# Reviewing a minibinder against a Cenarchaeum exosome protein

This site mixes nonpolar side chains with acidic and basic ones across a set of β-strands, so a binder must cover hydrophobic surface without leaving buried polar groups unpaired. The target is an exosome protein from unclassified Cenarchaeum, possibly a single domain of it, and the binder has 86 residues. All structures and outcomes here are computed predictions, not measurements.

Target sequence: MTDTPVIRLDIIIHATEDADKIFESIYQTLGINPEIFDTTQTRGHYRNPIIMATATLRKTDATRFISIFSDKLGIYQRDEITQTISTRISNSSLYLRLDRQEIIRNGSVILQDSGTIRIKIHVPIHNRRAEDVFADILCLY

Starting binder: NRYSERILREAARIAERLILRFLRRNGINVRSLRVRVRANPNGTINSQRVLEVDPDAEFDDDFLFAFMDENVEIRERIRRFLRRQQ

In silico complex, binder last:
């Protein structure tokens, strides 16, 4: 039986941003229903509220996400991941940061190291190079 | 929706304790925290949290991602608690 990866999507939303638009853009681009996010919102003096949102995808939800995400990766993003993949792996997990503005404007998956959207792909890895496992999961070749 | 309101409130209290512990370990003084846990129609669980901290608290993105890492661990604790109630 092949282990299904567990996918986590983490989003940071700052006060000057439109949270509904961001969640809608993520839903349209990556297929993740806004309702499944766990959220934490800061309150108080309201100068700079922050929303942190996390969704965890398992089983068929994870498989569906991987298919959608892999289809959205263009050749330049695939090459960038492939060339830098070992720097993005820690403890059986691959971490990717995405440009949120590209998702909002174009529905495009573009990597950005300072991005406020983080994807974590976790799978148990035994007797294989982690780089090869994640390249297979994302269909990089 | 397989869980009574009482059980969901208990799950929320567990999450509250764990979030407060994490924030205190990181030197963040919490003025208030409210947690609501709900079961979605498809059987999944999510929570919503509203947090008030000291105005001096600094939240760079690295800390925010670490906080979200902790929140995932807390979610797993809640899932285990809820499964024991069935």
């Amino acid at each position: 039986m092949t282990d299904t990866p567990v996918i986590r999507l983490d989003i940071i939303i700052h006060a000057t941003e439109d949270a509904d638009k961001i969640f809608e853009s993520i839903y349209q681009t990556l297929g993740i229903n806004p309702e499944i996010f766990d959220t934490t919102q800061t309150r108080g003096h309201y100068r700079n509220p922050i929303i942190m949102a996390t969704a965890t995808l398992r089983k068929t939800d994870a498989t569906r996400f991987i298919s959608i995400f892999s289809d959205k990766l263009g050749i330049y993003q695939r090459d960038e991941i492939t060339q830098t993949i070992s720097t993005r792996i820690s403890n059986s997990s691959l971490y990717l940061r995405l440009d949120r503005q590209e998702i909002i404007r174009n529905g495009s998956v573009i990597l950005q190291d300072s991005g406020t959207i983080r994807i974590k792909i976790h799978v148990p890895i035994h007797n294989r190079r982690a780089e090869d496992v994640f390249a297979d999961i994302l269909c990089l070749y | 929706n397989r869980y009574s309101e009482r059980i969901l409130r208990e799950a929320a209290r567990i999450a509250e304790r764990l979030i407060l512990r994490f924030l205190r370990r990181n030197g963040i003084n919490v003025r208030s925290l409210r947690v609501r846990v709900r079961a979605n129609p498809n059987g999944t669980i999510n929570s919503q949290r509203v947090l008030e901290v000291d105005p001096d608290a600094e939240f760079d993105d690295d800390f925010l991602f670490a906080f979200m890492d902790e929140n995932v661990e807390i979610r797993e604790r809640i899932r285990r608690f809820l499964r024991r109630q069935q």

Each trial makes substitutions in the reference, the best binder so far, and is compared with it. Substitutions carry forward only where stated.

## Trial 1: Met68→Arg + Asp69→Ala

On the binder's second helix, Met68 rests against target Asp10, Ile11, Ile12 and Met52, while binder Asp69 forms salt bridges with target Arg8 and Arg118. Predicted affinity decreases sharply, and no reliable binding arrangement emerges. Placing a charge on a largely nonpolar patch, removing the salt bridges, or both could be responsible.

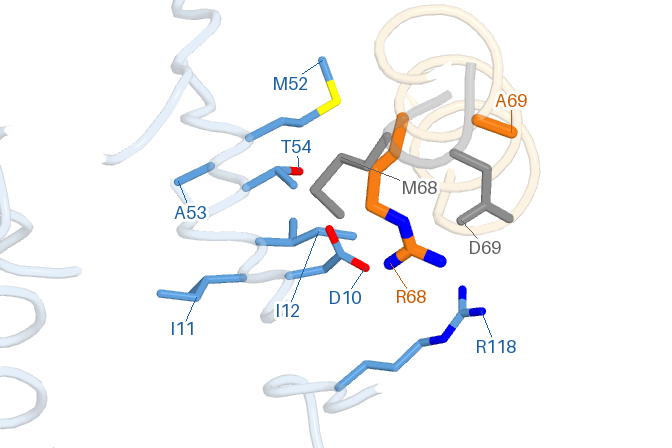
Met68→Arg + Asp69→Ala near target Asp10, Ile12, Met52 and Arg118, with old side chains gray, new ones orange and target residues blue. Only one of the repeated predictions is pictured each time, with dashes for its possible hydrogen bonds; the text goes by what most predictions agree on, which may be fewer bonds.

## Trial 2: Phe67→Asn + Arg79→Val

Binder Phe67 covers target Thr40 and Met52, and binder Arg79 lies near the like-charged target Arg58. The modelled interaction gets weaker. The asparagine only grazes Met52, and the valine makes no lasting contact. Lost aromatic packing may outweigh any relief from repulsion.

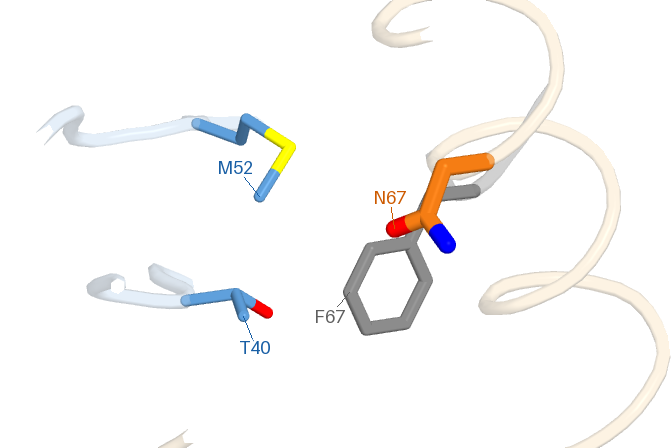
Phe67→Asn beside target Thr40 and Met52.

## Trial 3: Val50→Asn + Phe65→His

Binder Val50 leans on target Arg43, and binder Phe65 on target Asp10, Ile12, Arg97, Thr116 and Arg118. This variant is expected to be a weaker binder. The histidine covers less surface but hydrogen-bonds to Arg97 and, through its backbone, Arg118. The asparagine gives up the Arg43 packing, a possible source of the loss.

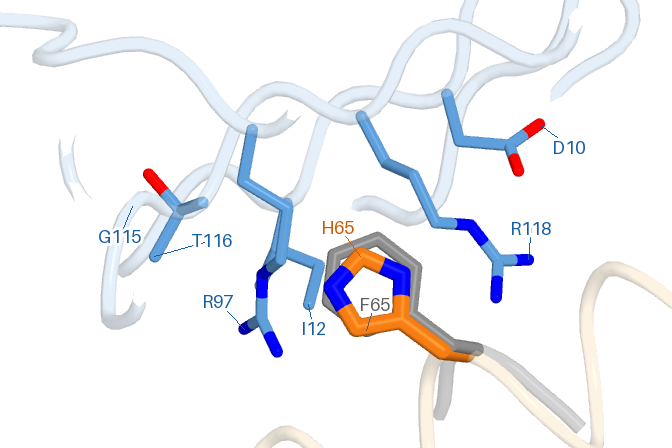
Phe65→His among target Ile12, Arg97 and Arg118.

## Trial 4: Leu64→Tyr + Asp69→Ile

Binder Leu64 sits on target Ile12, Ile50 and Met52, while binder Asp69 pairs with target Arg8 and Arg118. The modelled interaction gets much weaker, and the binder cannot be placed with confidence. Tyrosine may crowd the patch, and isoleucine cannot form salt bridges.

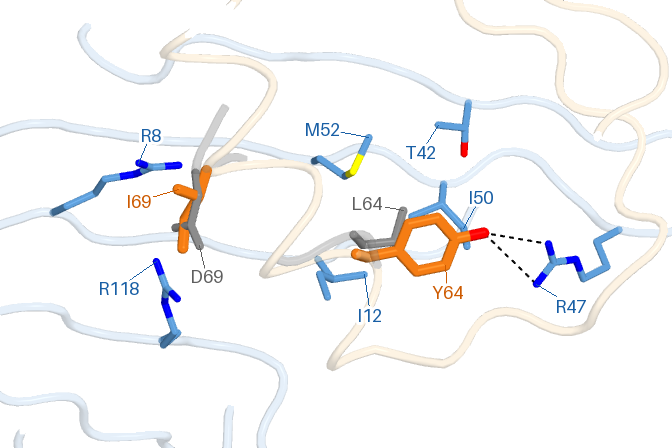
Leu64→Tyr + Asp69→Ile near target Arg8, Ile12, Ile50, Met52 and Arg118.

## Trial 5: Phe65→Asp + Arg75→Leu

Binder Phe65 spans the surface around target Ile12 and Arg118, and binder Arg75 pairs with target Asp38. Predicted affinity decreases. The new aspartate bridges to Arg118 in place of binder Asp69 but leaves Ile12, while the leucine touches Asp38 without balancing its charge. Either loss could matter.

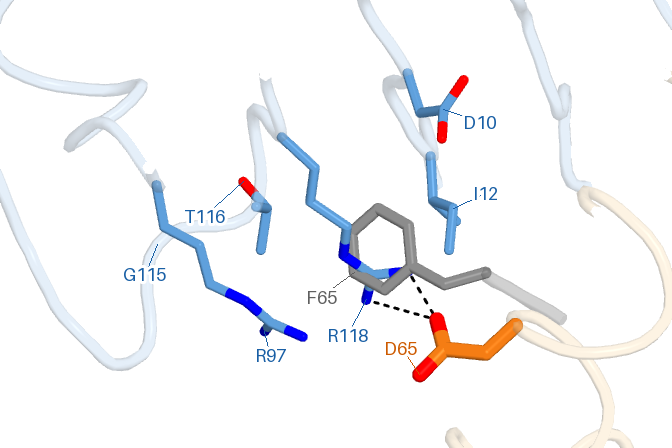
Phe65→Asp near target Asp10, Ile12 and Arg118.

## Trial 6: Gln48→Asn + Phe65→His

Gln48, on the binder's second strand, brushes target Thr39, while binder Phe65 lies against target Ile12, Arg118 and their neighbours. Predicted affinity increases, and this becomes the reference. The asparagine hydrogen-bonds to Thr39, and the histidine to Arg118 while still touching Ile12. Since trial 3 shares this histidine, the accompanying substitutions probably explain the opposite outcomes.

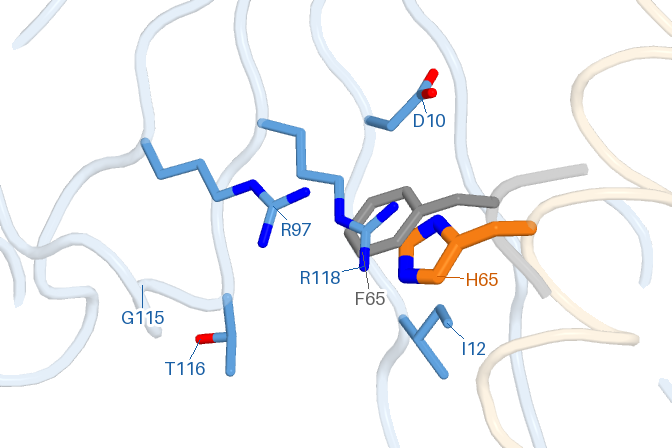
Phe65→His beside target Ile12, Arg97 and Arg118.

## Trial 7: Asn40→His + Phe59→Leu

Asn40, on the binder's first strand, scarcely reaches target Glu35, and binder loop residue Phe59 skims target Thr42. The modelled interaction gets stronger, so both substitutions carry forward. The histidine rests on Glu35 and hydrogen-bonds to its backbone, while the leucine meets target Arg47. Either new contact may help.

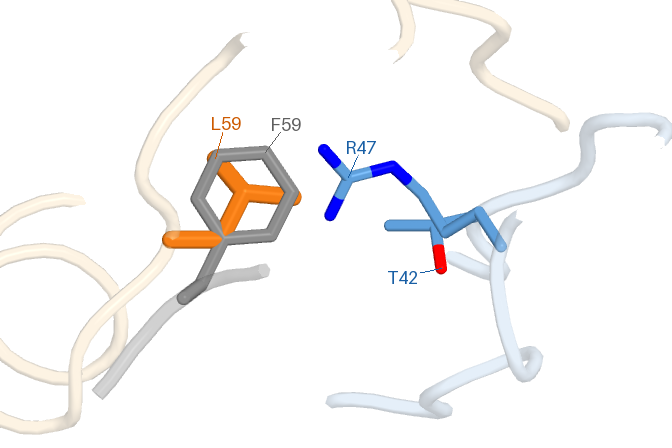
Phe59→Leu with target Thr42 and Arg47.

## Trial 8: Asn48→Arg + Asn71→Leu

Binder Asn48 hydrogen-bonds to target Thr39, and binder Asn71 now only grazes target Thr40. The result is expected to be a stronger binder and becomes the reference. Both new side chains touch the target only lightly, but binder Arg49 gains a salt bridge with target Asp38, so the benefit may be indirect.

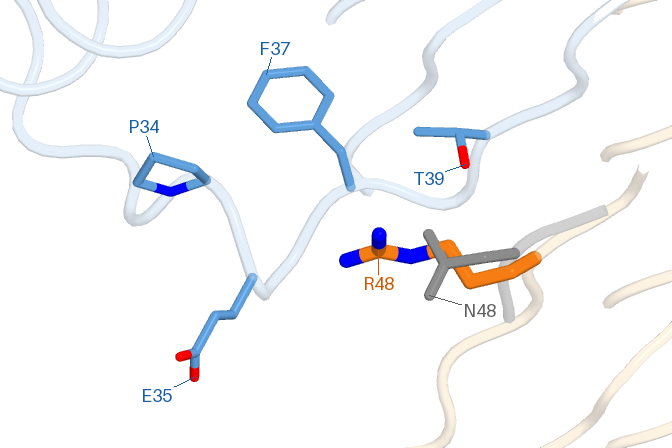
Asn48→Arg near target Pro34, Glu35, Phe37 and Thr39.

## Trial 9: Val53→Ala + His65→Phe

Binder Val53 brushes target Arg43, while binder His65 touches target Ile12 and hydrogen-bonds to target Arg118. The modelled interaction gets weaker. Alanine keeps the glancing contact, and phenylalanine recovers its broad packing without the hydrogen bond. That bond may be worth more than extra surface, though the alanine could also contribute.

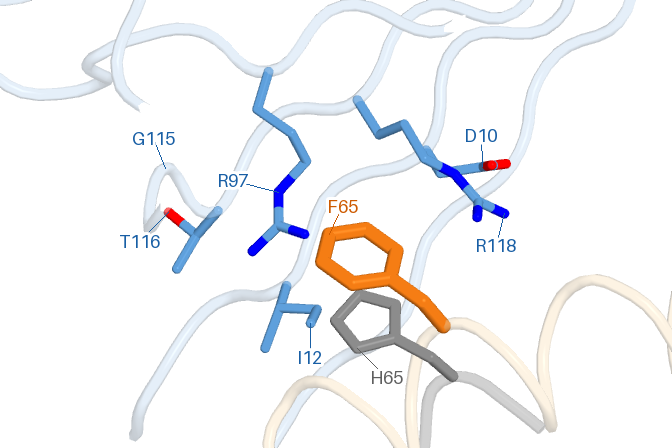
His65→Phe among target Asp10, Ile12, Arg97 and Arg118.

## Trial 10: Arg49→Ile + Leu51→Phe

Binder Arg49 and Leu51 pair their backbones with target Thr39, Gln41 and Arg43, and also contact target Asp38, Thr40 and Thr42. Predicted affinity decreases. The pairing survives and the phenylalanine reaches target Met52, but isoleucine loses the Asp38 salt bridge and Thr40 hydrogen bond. Added packing apparently does not compensate.

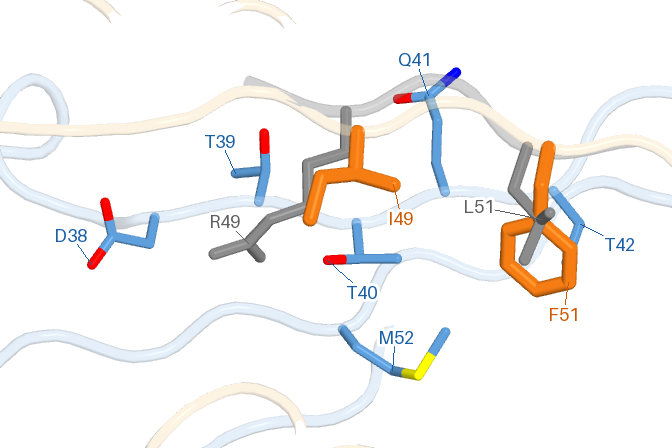
Arg49→Ile + Leu51→Phe along target Asp38 to Thr42 and Met52.

## Trial 11: Leu71→Phe + Arg79→Met

Binder Leu71 lightly touches target Thr40, and binder Arg79 sits near target Arg58. A weaker binder is expected. The ring settles on target Thr40 and Met52, while the methionine finds no stable partner. Binder Arg49 loses its bridge to target Asp38, perhaps because the ring disturbs it.

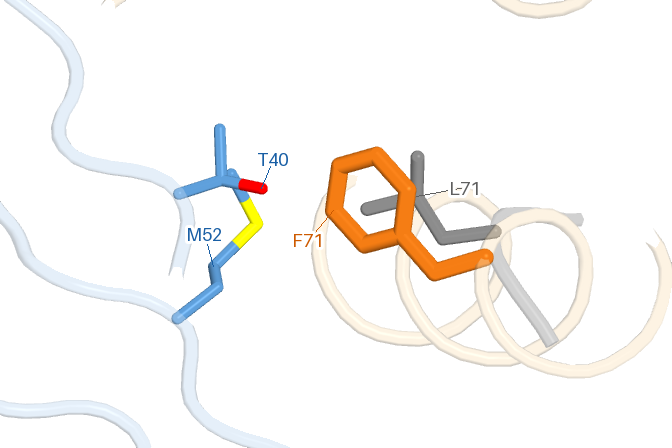
Leu71→Phe beside target Thr40 and Met52.

## Trial 12: Arg49→His + Met68→Asn

Binder Arg49 bridges to target Asp38, and binder Met68 covers target Asp10, Ile12 and Met52. With both replaced, predicted affinity decreases. Histidine preserves the strand pairing but not the bridge, and asparagine touches target Met52 and Thr54 but not Ile12. Reduced charge pairing and nonpolar cover are both plausible causes.

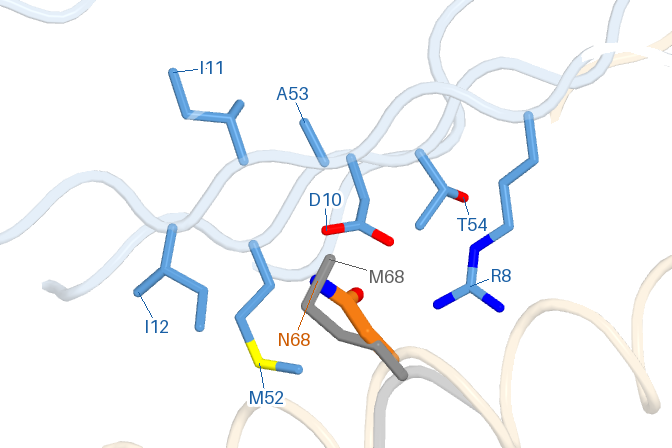
Met68→Asn near target Asp10, Ile12, Met52 and Thr54.

## Trial 13: Glu52→Trp + Pro55→Asp

Binder Glu52 lies against target Arg43, while binder Pro55 has no persistent contact. The modelled interaction gets weaker. Yet tryptophan covers target Arg43 and Gly44, and aspartate hydrogen-bonds to the backbone of target His45, Tyr46 and Arg47. These added contacts do not explain the result.

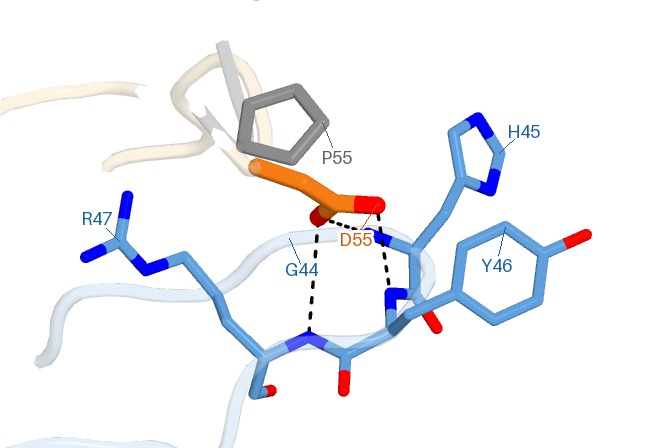
Pro55→Asp beside target Gly44, His45, Tyr46 and Arg47.

## Trial 14: Arg49→Lys + Pro55→Ser

Binder Arg49 engages the target strand from Asp38 to Gln41, whereas binder Pro55 has no regular partner. This design is expected to be a much weaker binder. Serine pairs with the backbone of target Arg43 and His45, but lysine merely skims target Thr39, and binder Ser47 loses its strand hydrogen bonds. Either substitution may loosen that end of the pairing, although the charge is conserved.

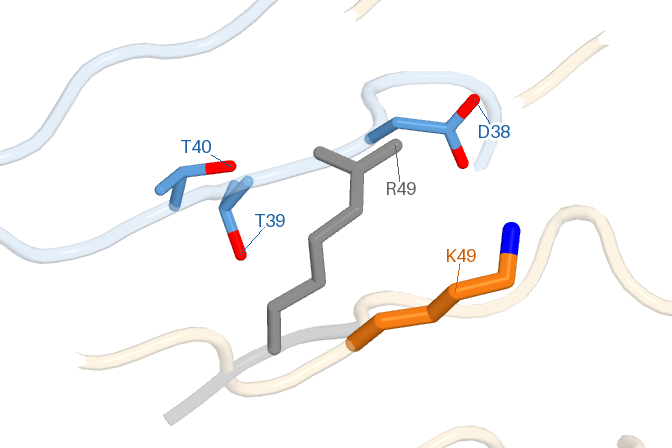
Arg49→Lys with target Asp38, Thr39 and Thr40.

## Trial 15: Leu51→Tyr + Leu71→Phe

Binder Leu51 rests on target Thr42, and binder Leu71 grazes target Thr40. Predicted affinity decreases greatly. Both rings now press on Thr40, and hydrogen bonds from binder Asn46 to target Glu35 and binder His65 to target Arg118 disappear. The combined bulk may strain the wider interface.

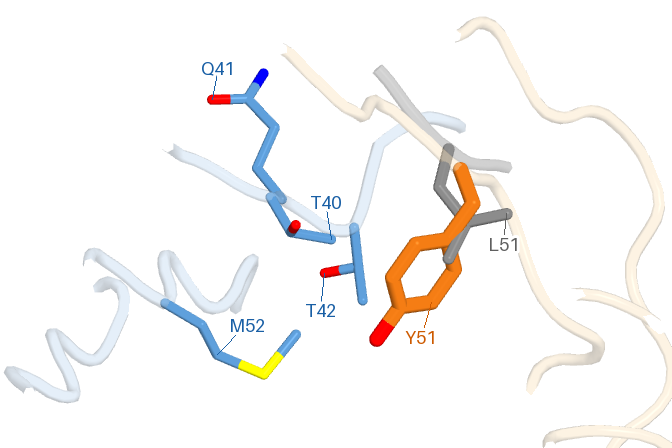
Leu51→Tyr near target Thr40, Thr42 and Met52.

## Trial 16: Leu59→Phe + Leu71→Met

In this reference, binder Leu59 and Leu71 only brush target Thr42 and Thr40, respectively. Predicted affinity is essentially unchanged, and the reference stays. Phenylalanine makes no lasting contact and methionine remains marginal, suggesting some tolerance for these nonpolar exchanges.

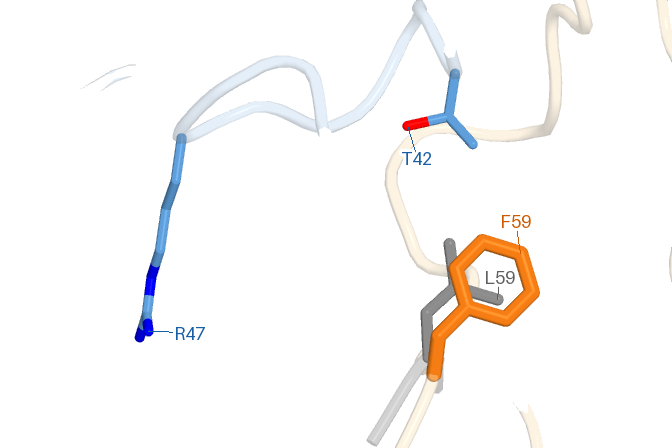
Leu59→Phe with target Thr42 and Arg47.

## Trial 17: Arg48→Gln + Leu51→Gln

Binder Arg48 skims target Pro34, Glu35, Phe37 and Thr39, while binder Leu51 sits on target Thr42. The modelled interaction gets far weaker. Binder Gln48 grazes only Thr39, and binder Gln51 keeps the pairing and hydrogen-bonds to Thr42. Binder Arg49 and His65 lose their polar links to target Asp38 and Arg118, which may explain part of the drop.

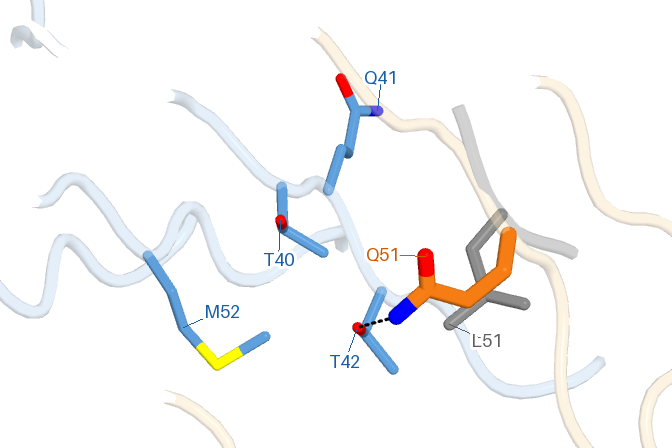
Leu51→Gln beside target Thr40, Gln41 and Thr42.

## Trial 18: Leu51→Pro + Glu76→Leu

Binder Leu51 shares backbone hydrogen bonds with target Gln41 and Arg43, and binder Glu76 bridges to target Arg58. A far weaker binder is expected. The binder shifts, losing these interactions and the strand pairing at its own Ser47. Proline lacks an amide hydrogen and probably disrupts the strand, while leucine cannot replace the salt bridge.

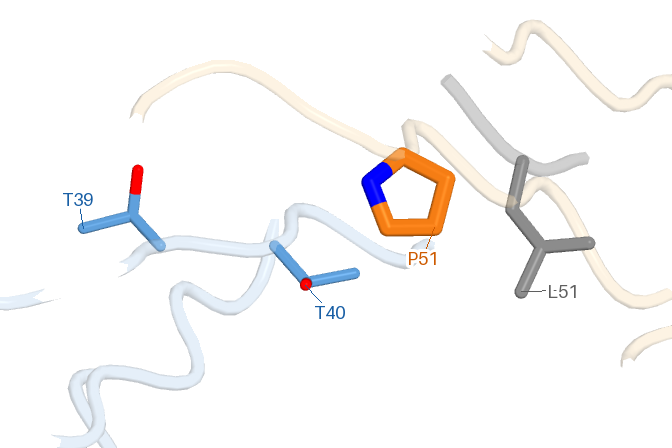
Leu51→Pro near target Thr39 and Thr40, with the old binder overlaid on the new pose.

## Trial 19: Glu52→Arg + Glu76→Asp

Binder Glu52 lies on target Arg43, and binder Glu76 pairs with target Arg58. Predicted affinity decreases. The new arginine puts a like charge beside Arg43, and the shorter aspartate hardly reaches Arg58. Repulsion, lost reach or both are likely responsible.

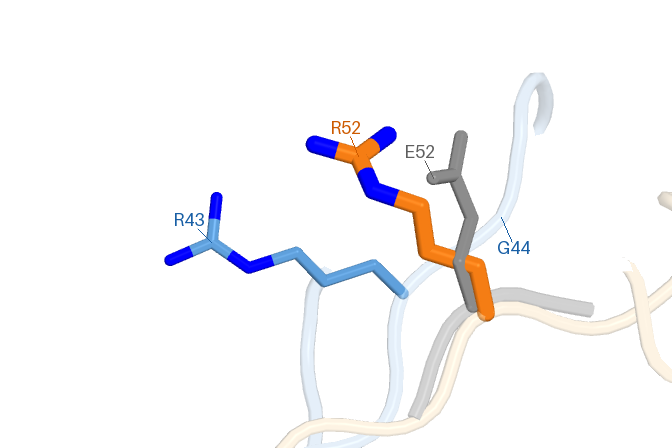
Glu52→Arg beside target Arg43 and Gly44.

## What this target wants from a binder

The best design comes from trial 8 and differs from the start by Asn40→His + Gln48→Arg + Phe59→Leu + Phe65→His + Asn71→Leu. It is expected to be a much stronger binder than the start, and its interface is modelled with confidence.

Final binder: NRYSERILREAARIAERLILRFLRRNGINVRSLRVRVRAHPNGTINSRRVLEVDPDAELDDDFLHAFMDELVEIRERIRRFLRRQQ

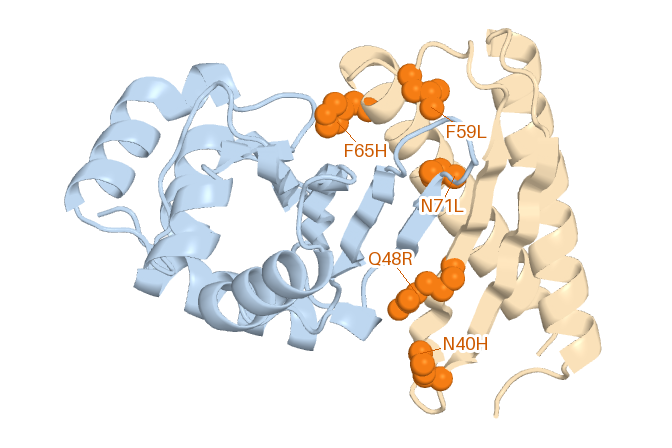
The whole final complex, with the target pale blue, the binder pale orange and side chains that differ from the start as orange spheres.

The predictions favor a strand and a helix working together. Binder Ser47, Arg49 and Leu51 pair with the target backbone from Thr39 to Arg43. That binder strand does best with arginine at 49 for target Asp38, a moderately sized nonpolar residue at 51, and glutamate at 52 beside target Arg43.

On the binder's helix, nonpolar Leu64, Phe67 and Met68 cover the target's Ile12, Ile50 and Met52 patch, and histidine at 65 offers a hydrogen bond to target Arg118. Binder Asp69, Arg75 and Glu76 complement the charges of target Arg8, Asp38 and Arg58, respectively.

Because substitutions come in pairs, individual preferences remain inferences. Overall, the predictions favor refining the edges of the interface while avoiding proline in the paired strand, polar residues on the hydrophobic patch, aromatic bulk at binder positions 51 and 71, and the removal of those complementary charges.